# Mutating a nanobody against an Arthrobacter DivIVA domain-containing protein

The target is a DivIVA domain-containing protein from Arthrobacter: MVTARPRGTAFARVDRAALGYAPRQVDRFLARVPVEDAAGQGEAGSTPGSTGGSTGGVLASNEVRTTVFDPAKGGYDPQAVDADLDRLEDELARDERDRVIAARGADAWLRELEETVAILHRRLRRGAGKRFRRPAKERTRSYHVGDVDRLCEDVLQYLDHDAPLGVDDVRHAVFREARGADGYEENQVDAFLDRVIGLLKAIA

The starting binder is a nanobody, numbered sequentially like the target: EVQLQASGGGLVQAGGSLRLSCAASRSLSEFVYLGWYRQAPGKQRELVASIFLGTPYNYPDSVKGRFAISRDNAENTVYLQMNSLKPEDTAVYYCNTRDPSGRSFWGQGTQVTVSS

Co-folded model of the target and the binder:
Amino acid sequence: MVTARPRGTAFARVDRAALGYAPRQVDRFLARVPVEDAAGQGEAGSTPGSTGGSTGGVLASNEVRTTVFDPAKGGYDPQAVDADLDRLEDELARDERDRVIAARGADAWLRELEETVAILHRRLRRGAGKRFRRPAKERTRSYHVGDVDRLCEDVLQYLDHDAPLGVDDVRHAVFREARGADGYEENQVDAFLDRVIGLLKAIA
Amino acid sequence: EVQLQASGGGLVQAGGSLRLSCAASRSLSEFVYLGWYRQAPGKQRELVASIFLGTPYNYPDSVKGRFAISRDNAENTVYLQMNSLKPEDTAVYYCNTRDPSGRSFWGQGTQVTVSS
């Protein structure tokens, strides 16, 4: 169920000289969430374990995760906005899961999650330094291998040994910049992490 | 390579309770999936309850609210608590585990018979 947001709720502002998120952009984005008086809208959402995508019109969980806002002096406090977006992302993901289960049954949903786990596990088992492609062009921005592998090891310990791992551990991860083949190709890492996030949101 | 020993079945009157146990030869933390299945004579095996990455779920509507899956990692044992048993719950019950690579392991079954 998509959670309705009360009209007129505003985020705290940062100091007039400090940079926050552009209030008009935040307000415009959040206006897409059904207001308190509107019934929740059920459209086909992403299946569990698949790469997430918006089906148009209705706000998808993955769209919340990938949204960015311009800086603005005296804008909304970024920490407050980000916390609200994380809550919204989680609520939308739960609603999307519930719709898939209602439409296709829990068994089909679970089998897709198991397939996702197997795909993730195969890549993780490649070992440190070998998990992702390296860009061929020397000036291409890439992700620091050690930082990516550290997160990947956390995911592997979660899958192999039931070590704790939360959605926030993955969706807030940051990696140092590298160049060319000194790092992992950003698009491949991002796609992998999207799958990990999708799995963790589906079972939350 | 992984051995699973299911136990705790038996004969019980309708309305009664049983707790099934499945002892694993390895740490339960090595598995992403823990499940209980049942098979009545002449029927297909069906999933009854599972734990997937720590989240429990009961599949048939007919067992919701009556059956509960749980685990004890210290004892490497998965449980199925069965309450308010009905004659239609009569079946051989099997435990199953799956590891992150998709390997599946089955225990021998334990018979549950519910008399009316």

Every structure and every effect on binding described here is computed rather than measured.

1. Would S50R, in the binder's CDR2 loop, be worth keeping? Prediction: No, binding declines sharply. The parent's small serine only grazes target L110, and with arginine the binder cannot be placed reliably on the target. A long, charged side chain may fit poorly beside that hydrophobic leucine. The starting design remains the parent.

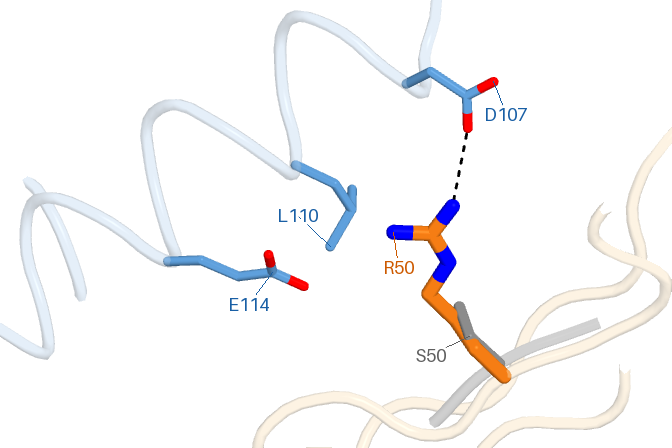
S50R is shown with target D107, L110 and E114, with the old side chain gray, the new one orange and target residues blue. Dashes in these pictures mark polar contacts in a single prediction; only those that persist from model to model count as bonds in the text.

2. What happens to binding if S29F and E30D are introduced together in CDR1? Prediction: Binding decreases greatly. In the parent, binder S29 rests against target H161, while binder E30 brushes target D160. The variant adds an aromatic ring and shortens an acidic side chain. It yields no dependable complex, so neither mutation can be singled out, and both are dropped.

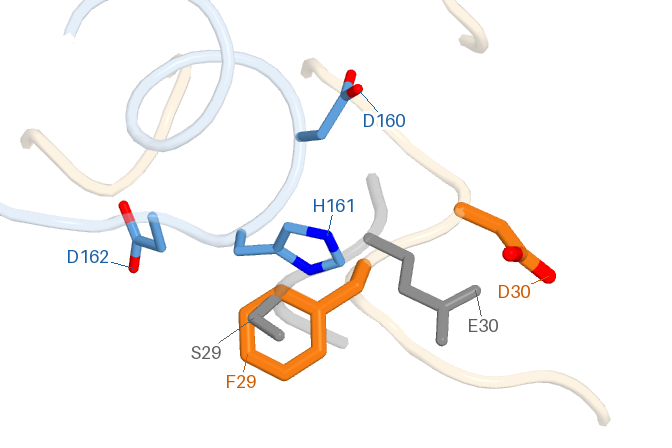
S29F and E30D are shown with target D160, H161 and D162.

3. Is a variant with F52I in CDR2 and P100F in CDR3 expected to keep, gain or lose binding? Prediction: It is likely to lose a great deal. Binder F52 sits among target L110, L113, E114, L199 and I203, a largely hydrophobic helical surface, and binder P100 meets target H121 and L159. The variant has no clear binding position and is discarded. Losing the flat ring at 52, replacing the rigid proline, or both could be responsible.

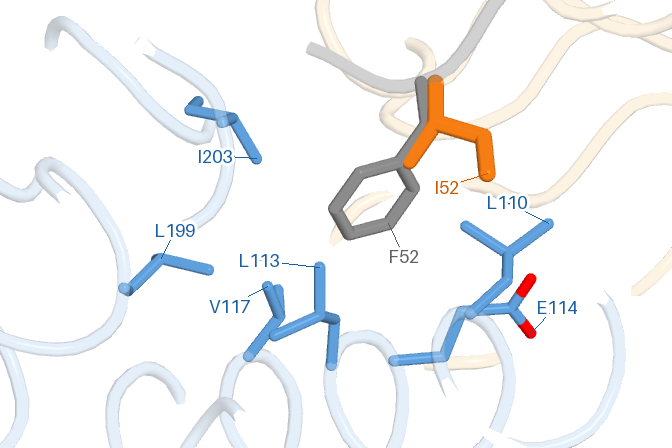
F52I is laid onto the parent's pose, with target L110, L113, E114, V117, L199 and I203.

4. Is F52W alone enhancing, neutral or detrimental for affinity? Prediction: Strongly detrimental. Tryptophan is still aromatic, yet the parent's fit against target L110, L113 and I203 gives way to an uncertain placement. The larger double ring probably needs more room than this site offers, and F52 stays.

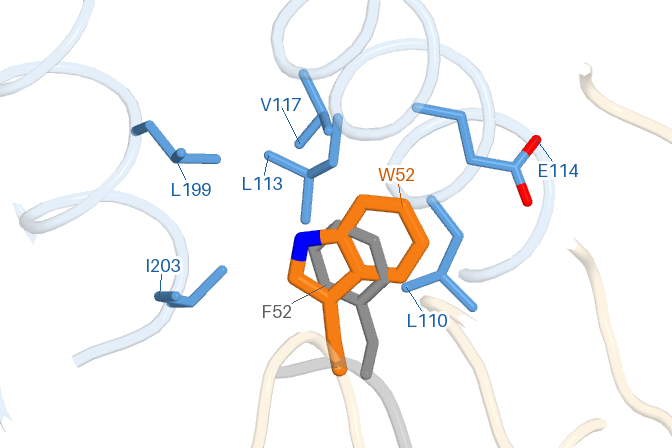
F52W is shown with target L110, L113, E114, V117, L199 and I203.

5. If F52Y and Y57W were adopted in CDR2, would they be worth keeping? Prediction: No, binding declines steeply. Tyrosine adds a hydroxyl to the ring lying against target L113 and L199, and burying a polar group without a partner can be costly. Binder Y57 has no lasting target contact in the parent. With two changes and no trustworthy complex, the loss cannot be assigned to either.

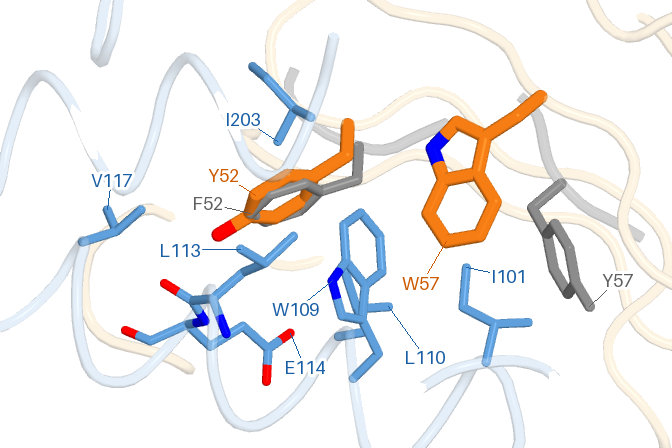
F52Y and Y57W are shown with target residues including W109, L110, L113 and I203.

6. Suppose L53Y is introduced in CDR2: what happens to binding? Prediction: Binding decreases sharply. The parent's L53 nestles against target Y158, L199 and I203, extending the hydrophobic contact made by binder F52. The tyrosine variant finds no convincing fit, perhaps because its longer, flatter and more polar side chain mismatches the site. Leucine is retained.

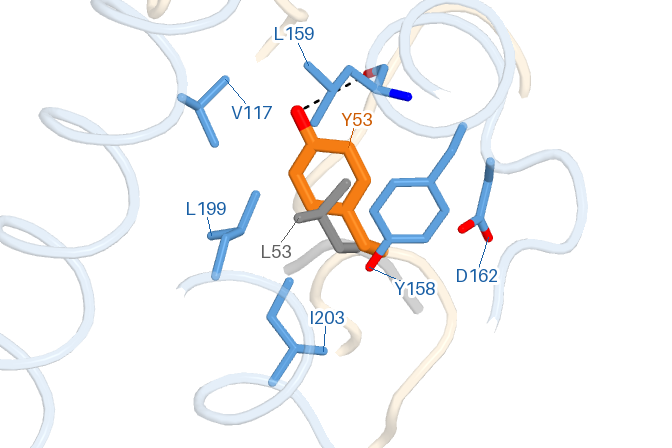
L53Y is shown with target residues including Y158, L159, L199 and I203.

7. Should E30D with F52L keep, gain or lose binding? Prediction: A large loss is likely. Binder E30 has only a glancing contact with target D160, whereas binder F52 spans the surface from target L110 to I203. Leucine may fill that space less fully, but the variant's placement is unresolved and E30D is never tested alone, so the cause stays open. Neither is kept.

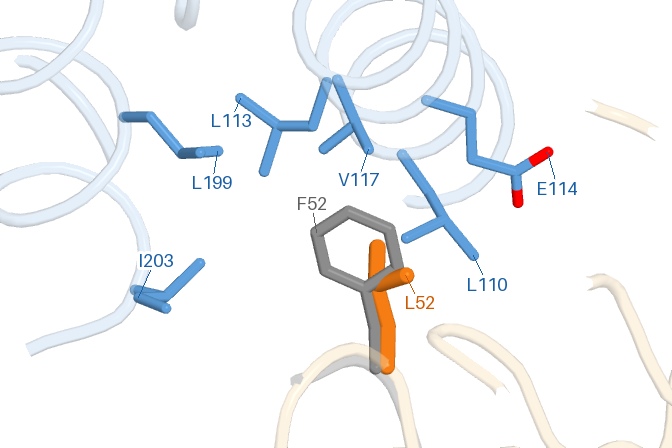
F52L is laid onto the parent's pose, with target L110, L113, E114, V117, L199 and I203.

8. How would you classify the effect of L53E on affinity: enhancing, neutral or detrimental? Prediction: Strongly detrimental. A carboxylate replaces the leucine that meets target Y158, L199 and I203, and no reliable complex emerges. Glutamate would presumably have to shed water there with no positive charge to compensate. The parent is unchanged.

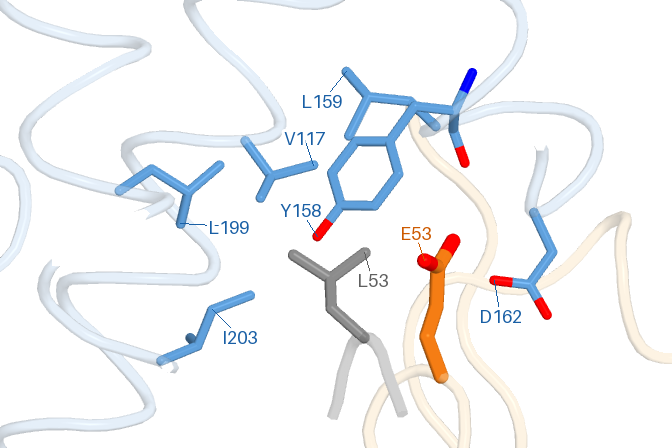
L53E is laid onto the parent's pose, with target residues including Y158, L199 and I203.

9. Would Y57E be worth adopting for binding? Prediction: No, binding declines greatly. Binder Y57 makes no consistent contact with the target, yet the variant cannot be positioned with any certainty. The contacts do not explain this result, though the tyrosine might help hold CDR2 in shape.

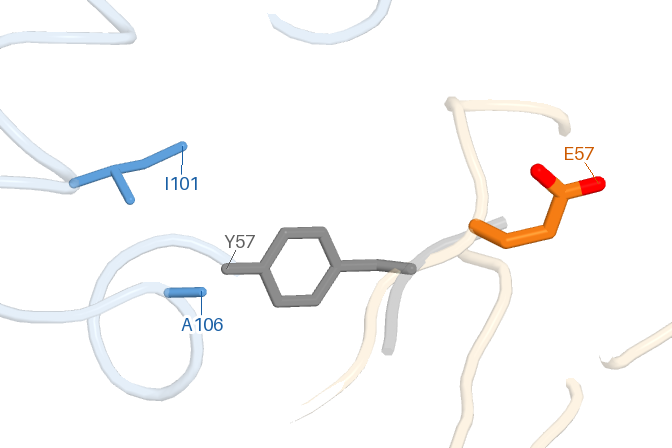
Y57E is laid onto the parent's pose, with target I101 and A106.

10. What happens to binding with S29T in CDR1 and P56L in CDR2? Prediction: Binding increases. Binder T29 keeps serine's contact with target H161 and also reaches D162. Binder P56 has no stable contact, whereas L56 leans on target W109. Elsewhere, binder T55 loses its hydrogen bond to the backbone of target I203, and binder Y59 loosens from target A106 and L110. The added packing may outweigh these losses, although neither mutation can be credited alone. This variant becomes the parent.

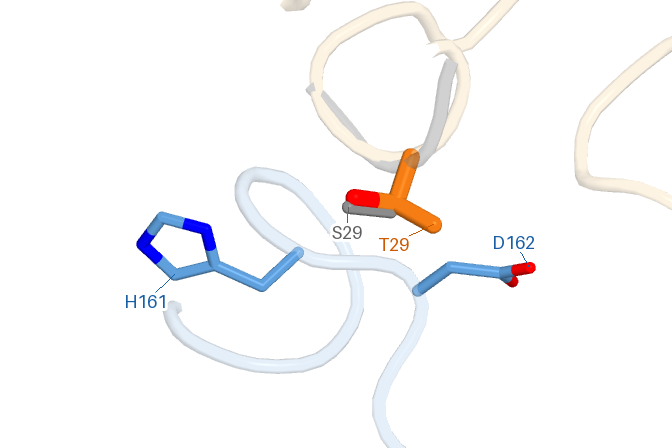
S29T is shown with target H161 and D162.

11. Is R98F, in CDR3, expected to keep, gain or lose binding? Prediction: It is likely to lose heavily. Binder R98 lies against target E114 and forms a salt bridge with it. Phenylalanine cannot pair with that negative charge, which plausibly explains why the variant has no well-defined complex. R98 stays.

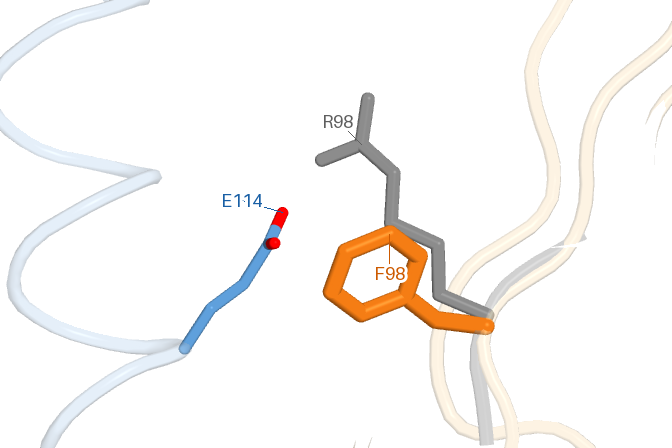
R98F is laid onto the parent's pose, with target E114.

12. Is Y33S, in CDR1, enhancing, neutral or detrimental for affinity? Prediction: Enhancing. The parent's tyrosine rests on target L110, while serine instead touches target E114 and hydrogen-bonds to it. Binder V32 now meets target V117, binder L47 meets target L110, and binder Y37 hydrogen-bonds to target R111, although binder T29 loses target H161. The smaller side chain seems to let neighboring surfaces settle together. S33 is carried forward.

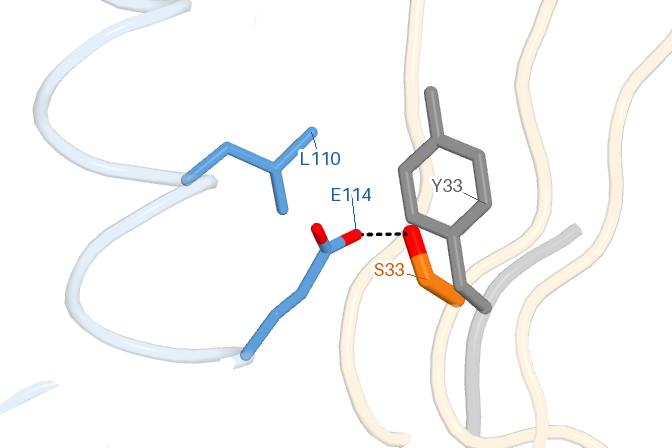
Y33S is shown with target L110 and E114.

13. If Y59L were adopted in CDR2, would it be worth keeping? Prediction: Not especially; binding barely changes. Binder Y59 by now only skims target A106, and leucine makes no persistent contact. The hydrogen bond from binder Y37 to target R111 disappears, but so does a close approach between the positive charges of binder R98 and target R111. These effects may offset each other, and the parent keeps Y59.

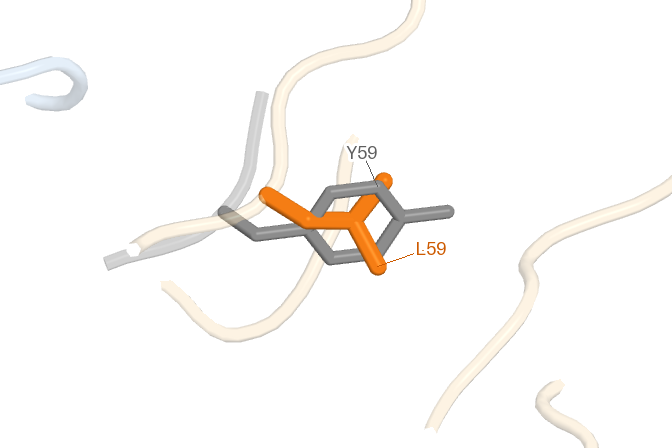
Y59L is shown, with no target residue near enough to be drawn.

14. Suppose L56A is introduced: what happens to binding? Prediction: Binding stays about the same. In the current parent, binder L56 contacts target R97 and I203, and alanine keeps only I203. Binder L53 gains target L159, while target R111 again loses both its hydrogen bond with binder Y37 and its closeness to binder R98. Leucine's full bulk appears dispensable at 56, but with no predicted gain, L56 stays.

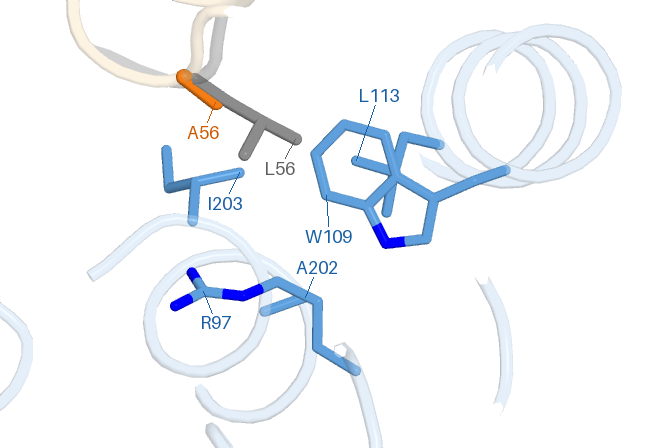
L56A is shown with target R97, W109, L113, A202 and I203.

15. Would you expect F52E to keep, gain or lose binding? Prediction: A severe loss is likely. Binder F52 now touches target V117 as well as L110, L113, E114, L199 and I203. The glutamate variant has no credible placement and is dropped. It probably suffers both from lost hydrophobic contact and from putting a negative charge near target E114.

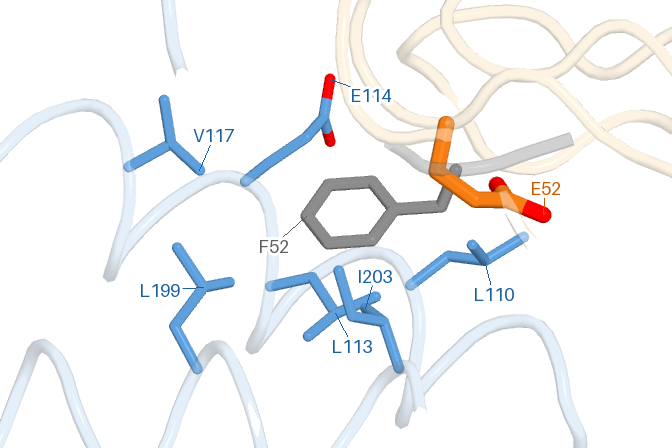
F52E is shown with target L110, L113, E114, V117, L199 and I203.

16. How would you classify N58I, in CDR2: enhancing, neutral or detrimental? Prediction: Enhancing. The polar asparagine makes only faint contact with target A106, W109 and L110. Isoleucine sits firmly against A106 and L110, and binder S50 also comes to rest on target L110. A branched hydrocarbon apparently suits this nonpolar stretch of helix better. I58 joins the parent.

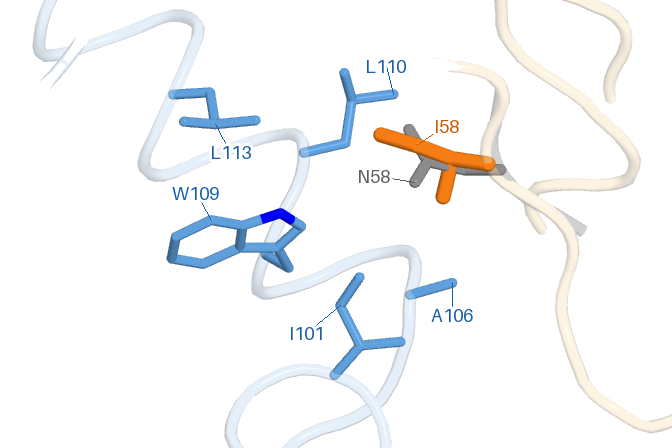
N58I is shown with target I101, A106, W109, L110 and L113.

17. Would S33E be worth keeping? Prediction: No, binding declines. Serine's hydrogen bond to target E114 is lost. Glutamate touches target L110 and forms a salt bridge with target R111, but also brings its negative charge close to E114. Binder L56 and I58 gain target W109, while binder L47 loses target A106 and D107, and binder S50 loses target L110. Repulsion and lost contacts seem to cost more than the salt bridge returns.

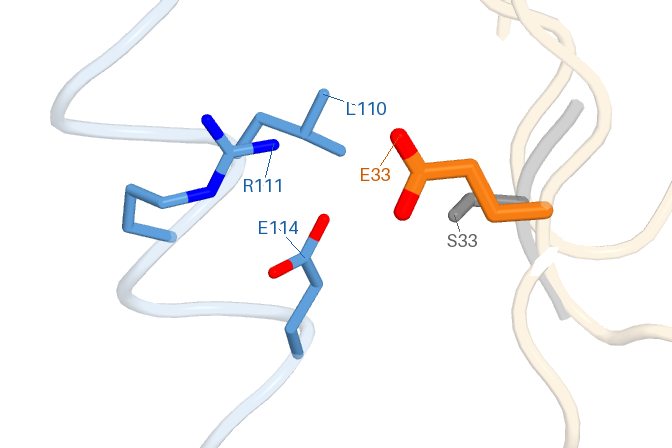
S33E is shown with target L110, R111 and E114.

18. What happens to binding if L53W is introduced? Prediction: Binding decreases greatly. Tryptophan keeps leucine's contacts with target Y158 and I203, adds V117 and L159, and hydrogen-bonds to Y158. However, it gives up target L199, and binder T29 loses target D162. The contacts do not fully explain so large a drop, though the bulky ring may be unable to sit where leucine does. L53 is retained.

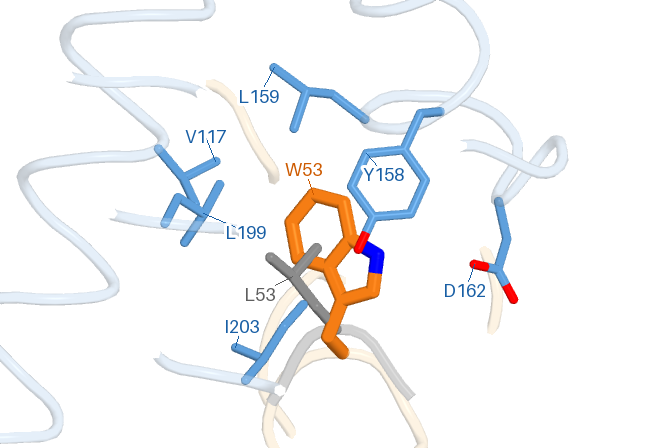
L53W is shown with target V117, Y158, L159, D162, L199 and I203.

The best design is variant 16, which carries S29T, Y33S, P56L and N58I. Its interface is modelled with confidence, and it is predicted to bind far better than the starting nanobody.

Its sequence is: EVQLQASGGGLVQAGGSLRLSCAASRSLTEFVSLGWYRQAPGKQRELVASIFLGTLYIYPDSVKGRFAISRDNAENTVYLQMNSLKPEDTAVYYCNTRDPSGRSFWGQGTQVTVSS

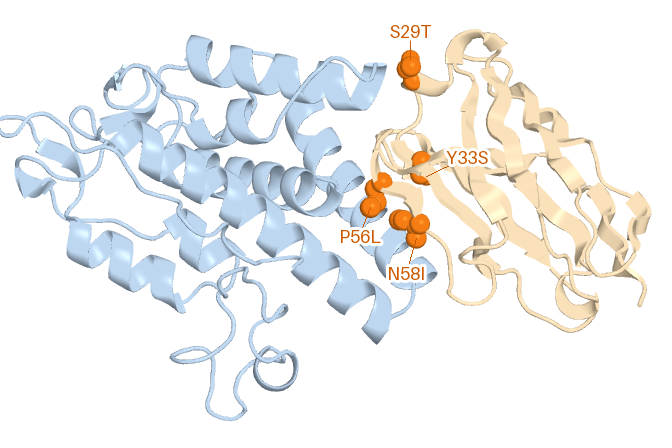
The whole final complex shows the target in pale blue and the binder in pale orange, with side chains that differ from the start as orange spheres.

Against this target, the predictions favor a closely fitted hydrophobic center in CDR2. Binder F52 covers target L110, L113, V117, L199 and I203, and binder L53 extends the patch to target Y158. Nonpolar I58 and framework L47 of the binder add contact around target A106 and L110. Beside this center, target E114 is best served by a positive side chain at binder position 98 and a small hydrogen-bonding one at 33.

Elsewhere on the binder, T29 and L56 are favored as a pair, though alanine does about as well at 56, and position 59 accepts tyrosine or leucine. Binder P100 contacts target H121 and L159, but its own contribution is not isolated.

The predictions disfavor larger aromatics or glutamate at binder positions 52 and 53, arginine at 50, glutamate at 33 and phenylalanine at 98. They also disfavor glutamate at 57, even though the tyrosine there has no lasting contact with the target.